# Mutating an antibody Fv against an Accumulibacter transcriptional regulator

The target was a transcriptional regulator from Accumulibacter sp.

Target sequence (residues unprefixed): MNWPSLIQDLIGSGLTQAQIAARVDTGQSHISELYRGGRKQPGWSLGERLISLHRERCGKTEQAAA

Starting Fv (heavy chain H: and light chain L:, each numbered sequentially): VH: QVQLVQSGAEVKKPGSSVKVSCKASGGTISKSTVSWVRQAPGQGLEWMGWIDPDDGVTNYAQKFQGRVIITADESSNTAYMELNSLKSEDTAVYYCAKRAYSSSYLSGGPGNGGLGIWGQGTMVTVSS VL: DIVLTQTPLSLPVSLGDQASISCRSSQSLVYGGGTTWFHWYLQKPGQSPKLLIYKVSNRASGVPDRFSGSGSGTDFTLKISRVEAEDLGVYFCSQNHPDLPYTFGAGTKLELK

Here is the predicted structure of the unmutated complex.
């Protein structure tokens, strides 16, 4: 999973890093570290919440994507 | 694609308020922030603030802090900008503009980032 | 607030000319995560602004390949390889990282000489 790219899309939709953190119930510094990349990875639960948020916010409908 | 349709032109007196609407069609007002940007006659673009319709969070440019109220109503698919204590220098075309909400990460669409969707603009004239 | 300074403010051209517009940021736009939230818009007379180039160098849908954007950090450039009549209007640079107030350059009017 490319966490910097996922967070880039959320920021691209207009979310501040603080808003992302609040929506996935984590600290803003966590989001900032994931956005910078490197070896940082979220725990499984945070990773699922980030993927879910990205799908809801940045995804087209599943039918539109066919 | 989302289209943004704004309310009609308004003529206002100094000291009054104006509320401009911005209705999304062909898509949702949600999933990305909506900004308000104004342009005085013959002048450049000036960002006033944004709202995230998903959570109601706003951010206002310092110049407009205390005079502008930006709201969104997901049930009517509409965002609003209210500007209070109007002065003659507030005479401008007011635009709503929205970041596109499709993802370059998932789909190769137009991508997020720029203000890709603009309303047609609303002329607000403030004169005595 | 980040100030974007466009040069020139007026750019007279003949059709078929190459045009180049500069935008300089008061501070680096490499902010946090490697993405540069810097864009170009074109506003034709009587119309709303239209997104032309997003994230420095990506053409928006329907934008011809004669438009190219480049730059990094504080210095950005928009080029038009061969100006056509439909390219006339006012070009604005912009930055819009959500953690910062959005700002625009003052605009560059591309007009026939």
């Amino acid at each position: 999973m490319n966490w910097p790219s996922l967070i880039q899309d959320l920021i691209g939709s207009g979310l501040t890093q603080a808003q992302i953190a609040a929506r996935v119930d984590t600290g803003q510094s966590h989001i900032s570290e994931l956005y910078r990349g490197g070896r940082k990875q979220p725990g499984w639960s945070l990773g699922e919440r980030l993927i879910s948020l990205h799908r809801e916010r940045c995804g087209k409908t599943e039918q539109a994507a066919a | 694609q989302v289209q943004l349709v704004q309310s009609g032109a308004e003529v206002k007196k100094p000291g009054s308020s104006v509320k401009v609407s911005c209705k999304a069609s062909g898509g949702t007002i949600s999933k990305s922030t909506v900004s308000w940007v104004r342009q005085a006659p013959g002048q450049g673009l000036e960002w006033m603030g944004w709202i995230d319709p998903d959570d109601g969070v706003t951010n206002y440019a310092q110049k407009f802090q205390g005079r502008v109220i930006i709201t969104a109503d997901e049930s009517s698919n509409t965002a609003y900008m209210e500007l209070n204590s109007l002065k003659s220098e507030d005479t401008a075309v007011y635009y709503c503009a929205k970041r596109a909400y499709s993802s370059s990460y998932l789909s190769g669409g137009p991508g997020n980032g720029g203000l890709g969707i603009w309303g047609q603009g609303t002329m607000v004239t403030v004169s005595s | 607030d980040i100030v974007l300074t466009q040069t020139p403010l007026s750019l007279p051209v003949s059709l078929g000319d190459q045009a180049s517009i500069s935008c300089r940021s008061s501070q680096s736009l490499v902010y946090g995560g490697g993405t540069t939230w810097f864009h170009w818009y074109l506003q034709k007379p009587g119309q709303s602004p239209k997104l032309l180039i997003y994230k420095v160098s990506n053409r928006a849908s329907g934008v011809p390949d004669r438009f190219s954007g480049s730059g990094s950090g504080t210095d950005f450039t928009l080029k038009i390889s061969r100006v056509e009549a439909e390219d006339l209007g006012v070009y604005f640079c912009s930055q819009n990282h959500p953690d910062l107030p959005y700002t625009f350059g003052a605009g560059t009017k591309l007009e026939l000489k």

All structures and binding effects described here were computed, not measured in an experiment.

## Mutant 1: L:W37F

Framework residue L:Trp37 lay against Gln8, Ile11 and Gly12 and hydrogen-bonded to Tyr35. The mutant bearing L:W37F was predicted to engage the target far less tightly than the starting design, which remained the template for further mutations.

Phenylalanine still reached Ile11 and Gly12, but the pose shifted and L:His97 met Ile11. Tryptophan's larger ring and its hydrogen-bond donor probably both mattered.

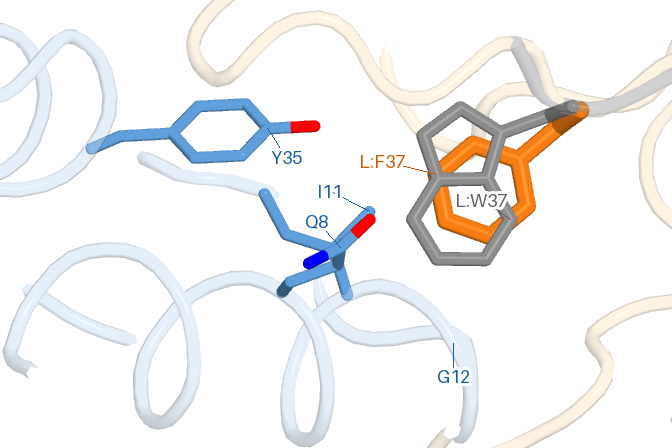
L:W37F (old side chain gray, new orange) with target Gln8, Ile11, Gly12 and Tyr35 (blue). Throughout, dashed lines are the polar contacts of just the one model drawn; a bond that most other predictions lack is treated as absent in the text.

## Mutant 2: H:K31Y, H:D55W, H:A100G

In CDR-H1, H:Lys31 hydrogen-bonded to Glu56's backbone and, through its own backbone, to Arg57. In CDR-H2, H:Asp55 hydrogen-bonded to Gln19 and formed a salt bridge with Arg23. H:Ala100 in CDR-H3 had no lasting contact. This trio was worth a look, because it improved predicted binding, and it became the template.

H:Tyr31 kept the Arg57 bond and rested on Lys60, H:Trp55 covered Leu15, Arg23 and Leu53, and H:Gly100 grazed Gly12. H:Asp52 lost Gln19 and Arg23. Burying the leucines may have outweighed the lost polar contacts, although no mutation was tested alone.

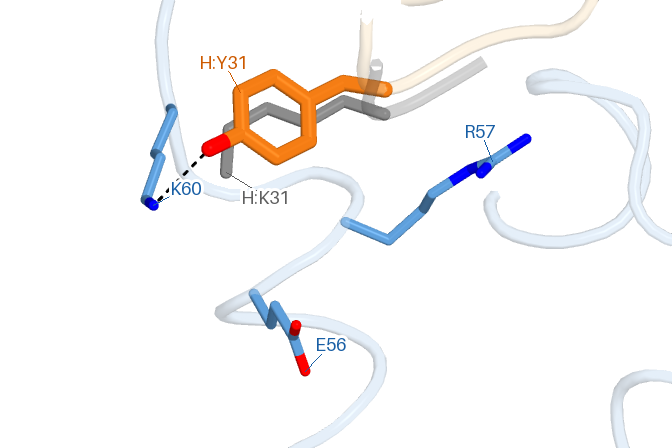
H:K31Y with target Glu56, Arg57 and Lys60.

## Mutant 3: H:G116R, L:T35V

H:Gly116 in CDR-H3 had no regular partner, while L:Thr35 in CDR-L1 touched and hydrogen-bonded to Gln8. The pair amounted to an upgrade in modelled binding and was carried forward.

L:Val35 lay against Gln8 and Tyr35, H:Arg116 brushed Ala64 and Ala65, and H:Tyr101 gained Lys60 and Glu62. Better nonpolar packing or a repositioned CDR-H3 could have been responsible.

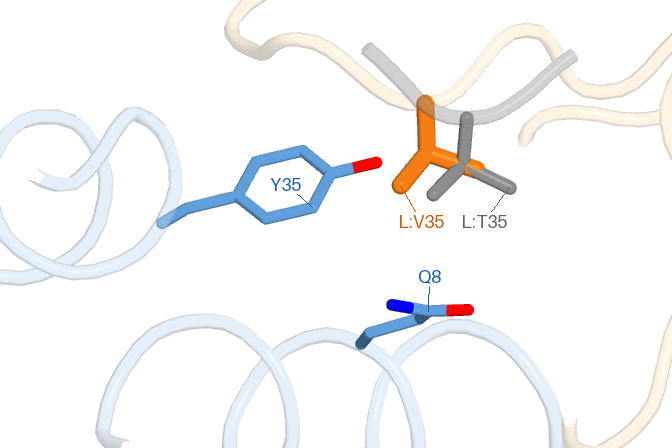
L:T35V with target Gln8 and Tyr35.

## Mutant 4: H:G27Y

H:Gly27 in CDR-H1 made no consistent contact with the target. With H:G27Y, the Fv was predicted to bind far less tightly than the template.

The complex could not be modelled reliably, so contacts offered no explanation. The loop may have needed glycine's small size or backbone freedom.

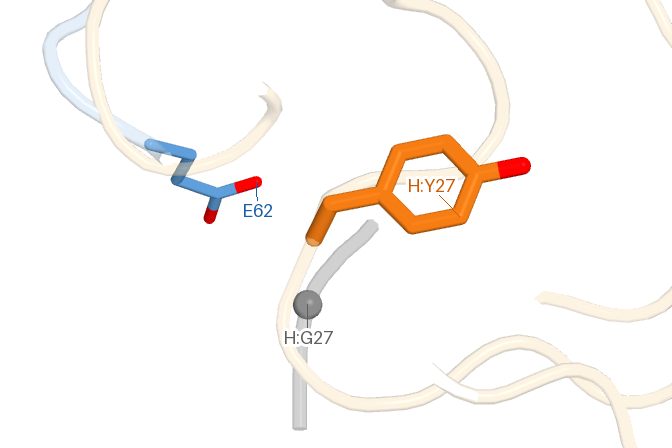
H:G27Y overlaid on the template's pose, with target Glu62.

## Mutant 5: H:S104D, L:G32L

The backbone of H:Ser104 in CDR-H3 hydrogen-bonded to Asp9, and L:Gly32 in CDR-L1 skimmed target Ser32, Tyr35 and Arg36. These mutations deserved attention because they severely impaired predicted binding.

No dependable pose emerged. Aspartate might have repelled Asp9, or leucine might have crowded the target.

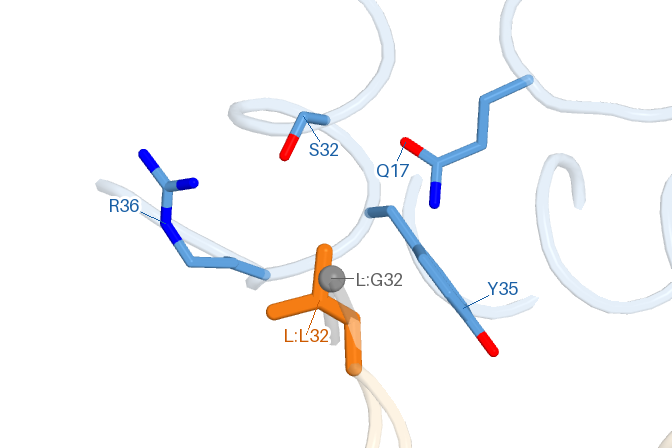
L:G32L with target Gln17, Ser32, Tyr35 and Arg36.

## Mutant 6: H:T28N, H:V57T

H:Thr28 in CDR-H1 had no stable contact, and H:Val57 in CDR-H2 only grazed Gln19. The pair was best thought of as a large downgrade to computed binding.

The Fv's placement became uncertain. Such sparse original contacts did not explain the loss, and either mutation could have disturbed its loop.

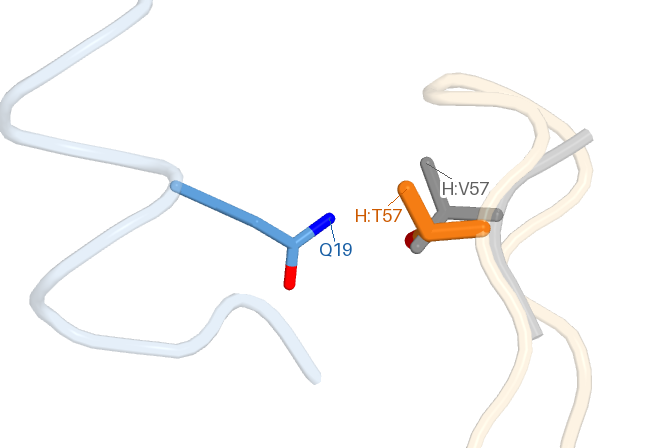
H:V57T overlaid on the template's pose, with target Gln19.

## Mutant 7: H:S32T, L:V35P, L:P98G

H:Ser32 in CDR-H1 touched Ser13, L:Val35 met Gln8 and Tyr35, and L:Pro98 in CDR-L3 nestled against Ile11, Gly14, Leu15 and Thr16. The triple mutant was expected to hold the target far less tightly than the template.

Its pose was unresolved. Proline restricts the backbone, so adding one to CDR-L1 or removing one from CDR-L3 could have reshaped the binding surface, though H:S32T might also have contributed.

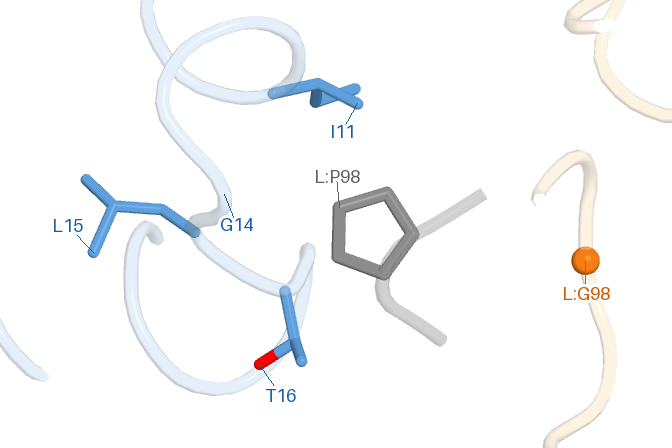
L:P98G overlaid on the template's pose, with target Ile11, Gly14, Leu15 and Thr16.

## Mutant 8: H:G27R

Arginine replaced H:Gly27, which had no steady partner. The mutation was notable because it sharply weakened predicted binding.

H:Arg27 reached Ala64, but the pose moved: H:Arg99 lost its bond to Ile11's backbone, and H:Tyr101 lost Lys60 and Glu62. Together with H:G27Y, this suggested that the position tolerated bulk poorly.

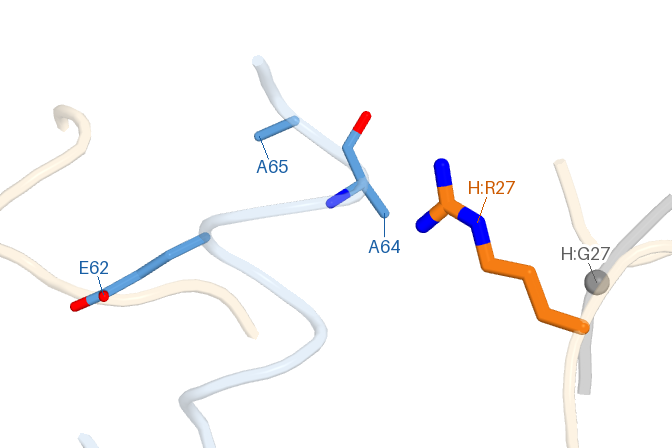
H:G27R with target Glu62, Ala64 and Ala65.

## Mutant 9: H:T28P

H:Thr28, which did not consistently touch the target, became proline. This counted as a major downgrade to modelled binding.

There was no trustworthy pose to interpret. Both mutants that replaced this threonine fared badly, hinting that it supported CDR-H1's shape, although only proline was tested alone.

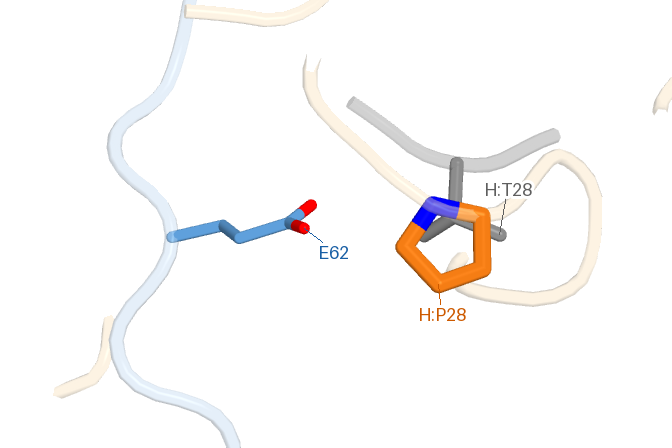
H:T28P overlaid on the template's pose, with target Glu62.

## Mutant 10: H:S32T, H:R99T, L:S61D

H:Ser32 rested on Ser13, while H:Arg99 in CDR-H3 hydrogen-bonded to the Ile11 and Gly12 backbones and lay across Gly12 and Gly14. Framework L:Ser61 had no persistent contact. The mutant was predicted to engage far less tightly than the template.

It could not be placed with confidence. Threonine was probably too short to replace arginine's bonds, but the other mutations could have shared the blame.

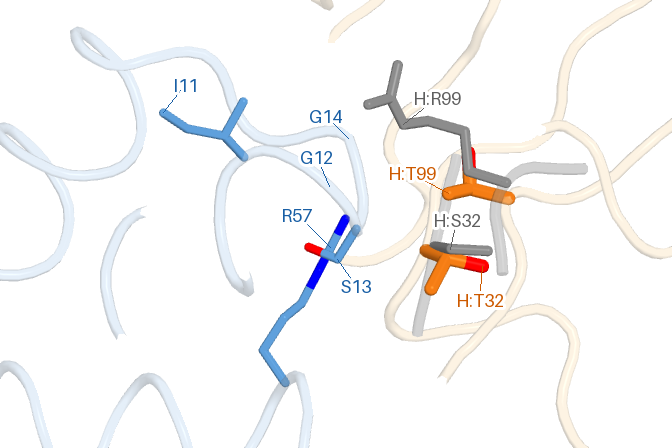
H:R99T and H:S32T with target Ile11, Gly12, Ser13, Gly14 and Arg57.

## Mutant 11: H:S102D, H:R116T, L:D99A

In CDR-H3, H:Ser102 brushed Asp9, and H:Arg116 brushed Ala64 and Ala65. L:Asp99 in CDR-L3 touched Thr16 and hydrogen-bonded to Gln17's backbone and side chain. The combination merited a look because it greatly impaired computed binding.

No convincing complex resulted. Alanine's inability to keep the Gln17 bonds was a plausible cause, as was added negative charge near Asp9.

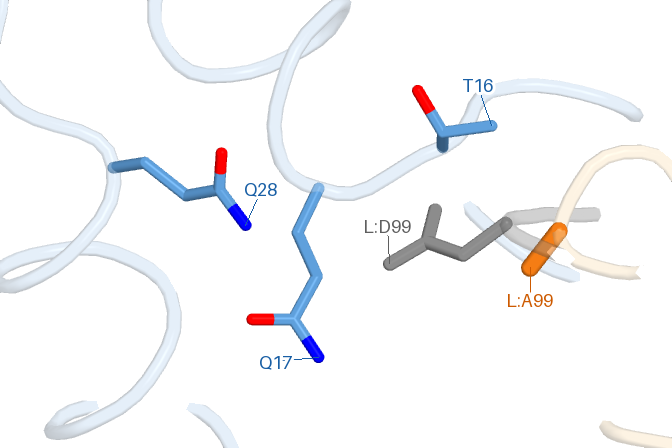
L:D99A with target Thr16, Gln17 and Gln28.

## Mutant 12: H:S102G

H:Ser102, in marginal contact with Asp9, became glycine. This proved an upgrade to predicted binding, and the mutant became the template.

H:Gly102 only skimmed Asp9 and Cys58, but its neighbors rearranged. H:Ser104 took over a hydrogen bond to Asp9 from H:Ser103, which now met Cys58. H:Tyr101 traded Lys60 for Ser13, and H:Tyr105 lost its packing against Asn2. Glycine's flexibility probably let the loop settle more favorably.

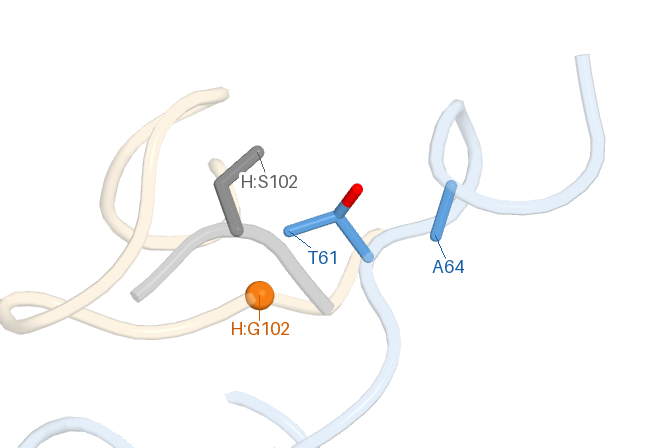
H:S102G with target Thr61 and Ala64.

## Mutant 13: H:R99L, H:S104N

H:Arg99 bonded to the Ile11 and Gly12 backbones and spanned Gly12, Ser13 and Gly14. H:Ser104 held Asp9 through backbone and side chain. The Fv bearing both mutations was modelled as binding less tightly than the template.

H:Leu99 retained only Ser13, and H:Asn104 scarcely reached Asp9. Other CDR-H3 contacts also disappeared. New packing by L:Tyr31 and L:His97 apparently could not offset the lost hydrogen bonds.

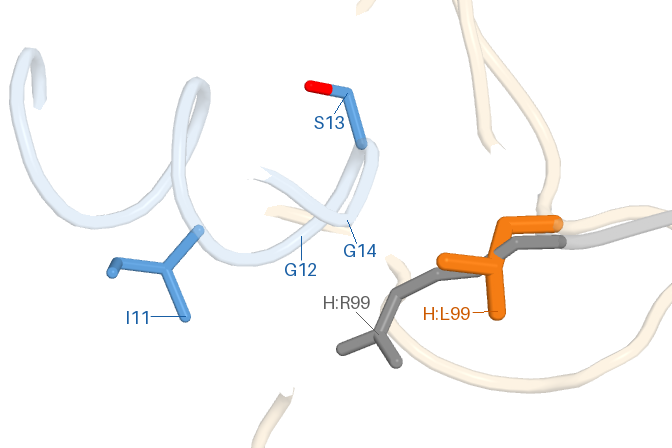
H:R99L with target Ile11, Gly12, Ser13 and Gly14.

## Mutant 14: L:G32A

L:Gly32 lightly touched Arg36. L:G32A was worth noting because it left predicted binding about the same, and the template was retained.

Alanine sat against Arg36, so there seemed to be room for a methyl group but little to gain from it.

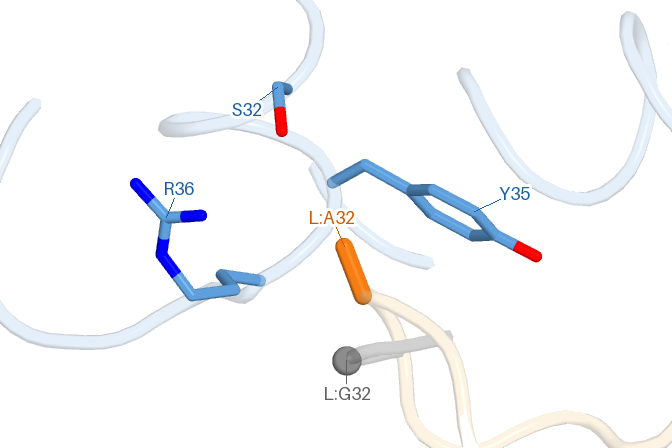
L:G32A with target Ser32, Tyr35 and Arg36.

## Mutant 15: H:R99K

Lysine, also positively charged, replaced H:Arg99, the partner of the Ile11 and Gly12 backbones. The mutation represented a downgrade to expected binding.

H:Lys99 kept the Gly12 bond and touched Ser13 and Gly14, but lost Ile11, while H:Tyr101, H:Ser103 and H:Tyr105 shed contacts. Charge alone seemed insufficient: arginine's branched guanidinium group can bridge neighboring carbonyls more readily than lysine's amine.

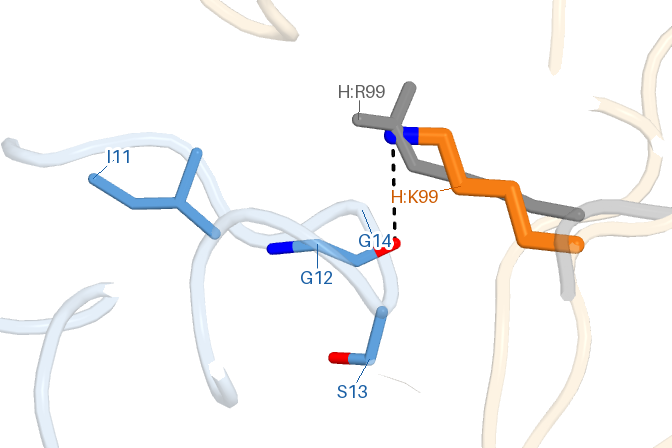
H:R99K with target Ile11, Gly12, Ser13 and Gly14.

## Mutant 16: H:D52L, H:G108S

H:Asp52 in CDR-H2 formed a salt bridge with Arg57, while H:Gly108 in CDR-H3 had no sustained contact. The mutant was predicted to engage the target far less tightly than the template.

Its binding geometry was uncertain. Leucine's inability to form the salt bridge was a likely factor, though serine might also have constrained CDR-H3.

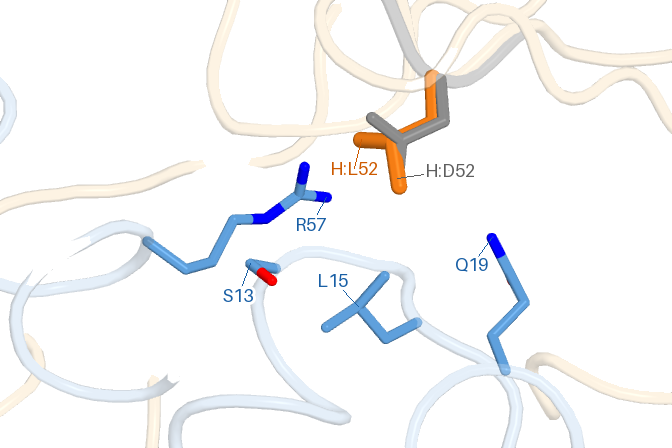
H:D52L overlaid on the template's pose, with target Ser13, Leu15, Gln19 and Arg57.

## What this target wanted from a binder

Mutant 12 was the best design, with far better predicted binding than the start. It carried H:K31Y, H:D55W, H:A100G, H:S102G, H:G116R and L:T35V.

Final sequence: VH: QVQLVQSGAEVKKPGSSVKVSCKASGGTISYSTVSWVRQAPGQGLEWMGWIDPDWGVTNYAQKFQGRVIITADESSNTAYMELNSLKSEDTAVYYCAKRGYGSSYLSGGPGNGGLRIWGQGTMVTVSS VL: DIVLTQTPLSLPVSLGDQASISCRSSQSLVYGGGVTWFHWYLQKPGQSPKLLIYKVSNRASGVPDRFSGSGSGTDFTLKISRVEAEDLGVYFCSQNHPDLPYTFGAGTKLELK

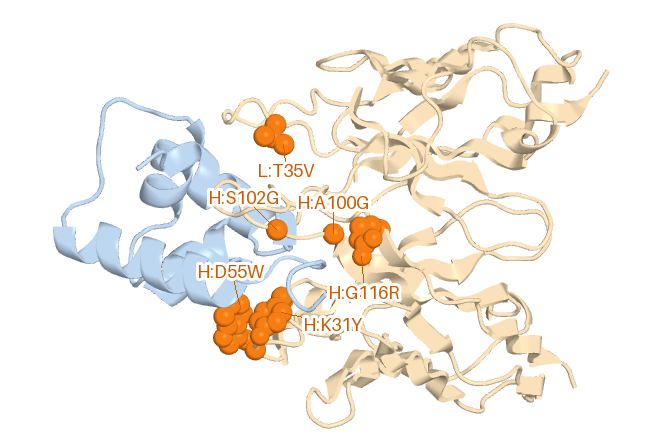
The final complex, with the target pale blue, the binder pale orange and mutated side chains as orange spheres.

The predictions favored a close grip on target Ile11 through Gln17. Single mutations gave the clearest support to arginine at H:99, which bonded to the target's backbone, and tryptophan at L:37, which combined packing with a bond to Tyr35. Contacts and combined mutations also pointed to proline at L:98, aspartate at L:99 facing Gln17, aspartate at H:52 facing Arg57, and serine at H:104 facing Asp9.

Around that core, they favored glycine at H:102. Aromatics at H:31 and H:55, glycine at H:100, valine at L:35 and arginine at H:116, which ultimately formed a salt bridge with Glu62, were supported only in combination. The predictions disfavored bulk at H:27, proline at H:28, even conservative replacements at H:99 and L:37, and, less certainly, acidic side chains near Asp9.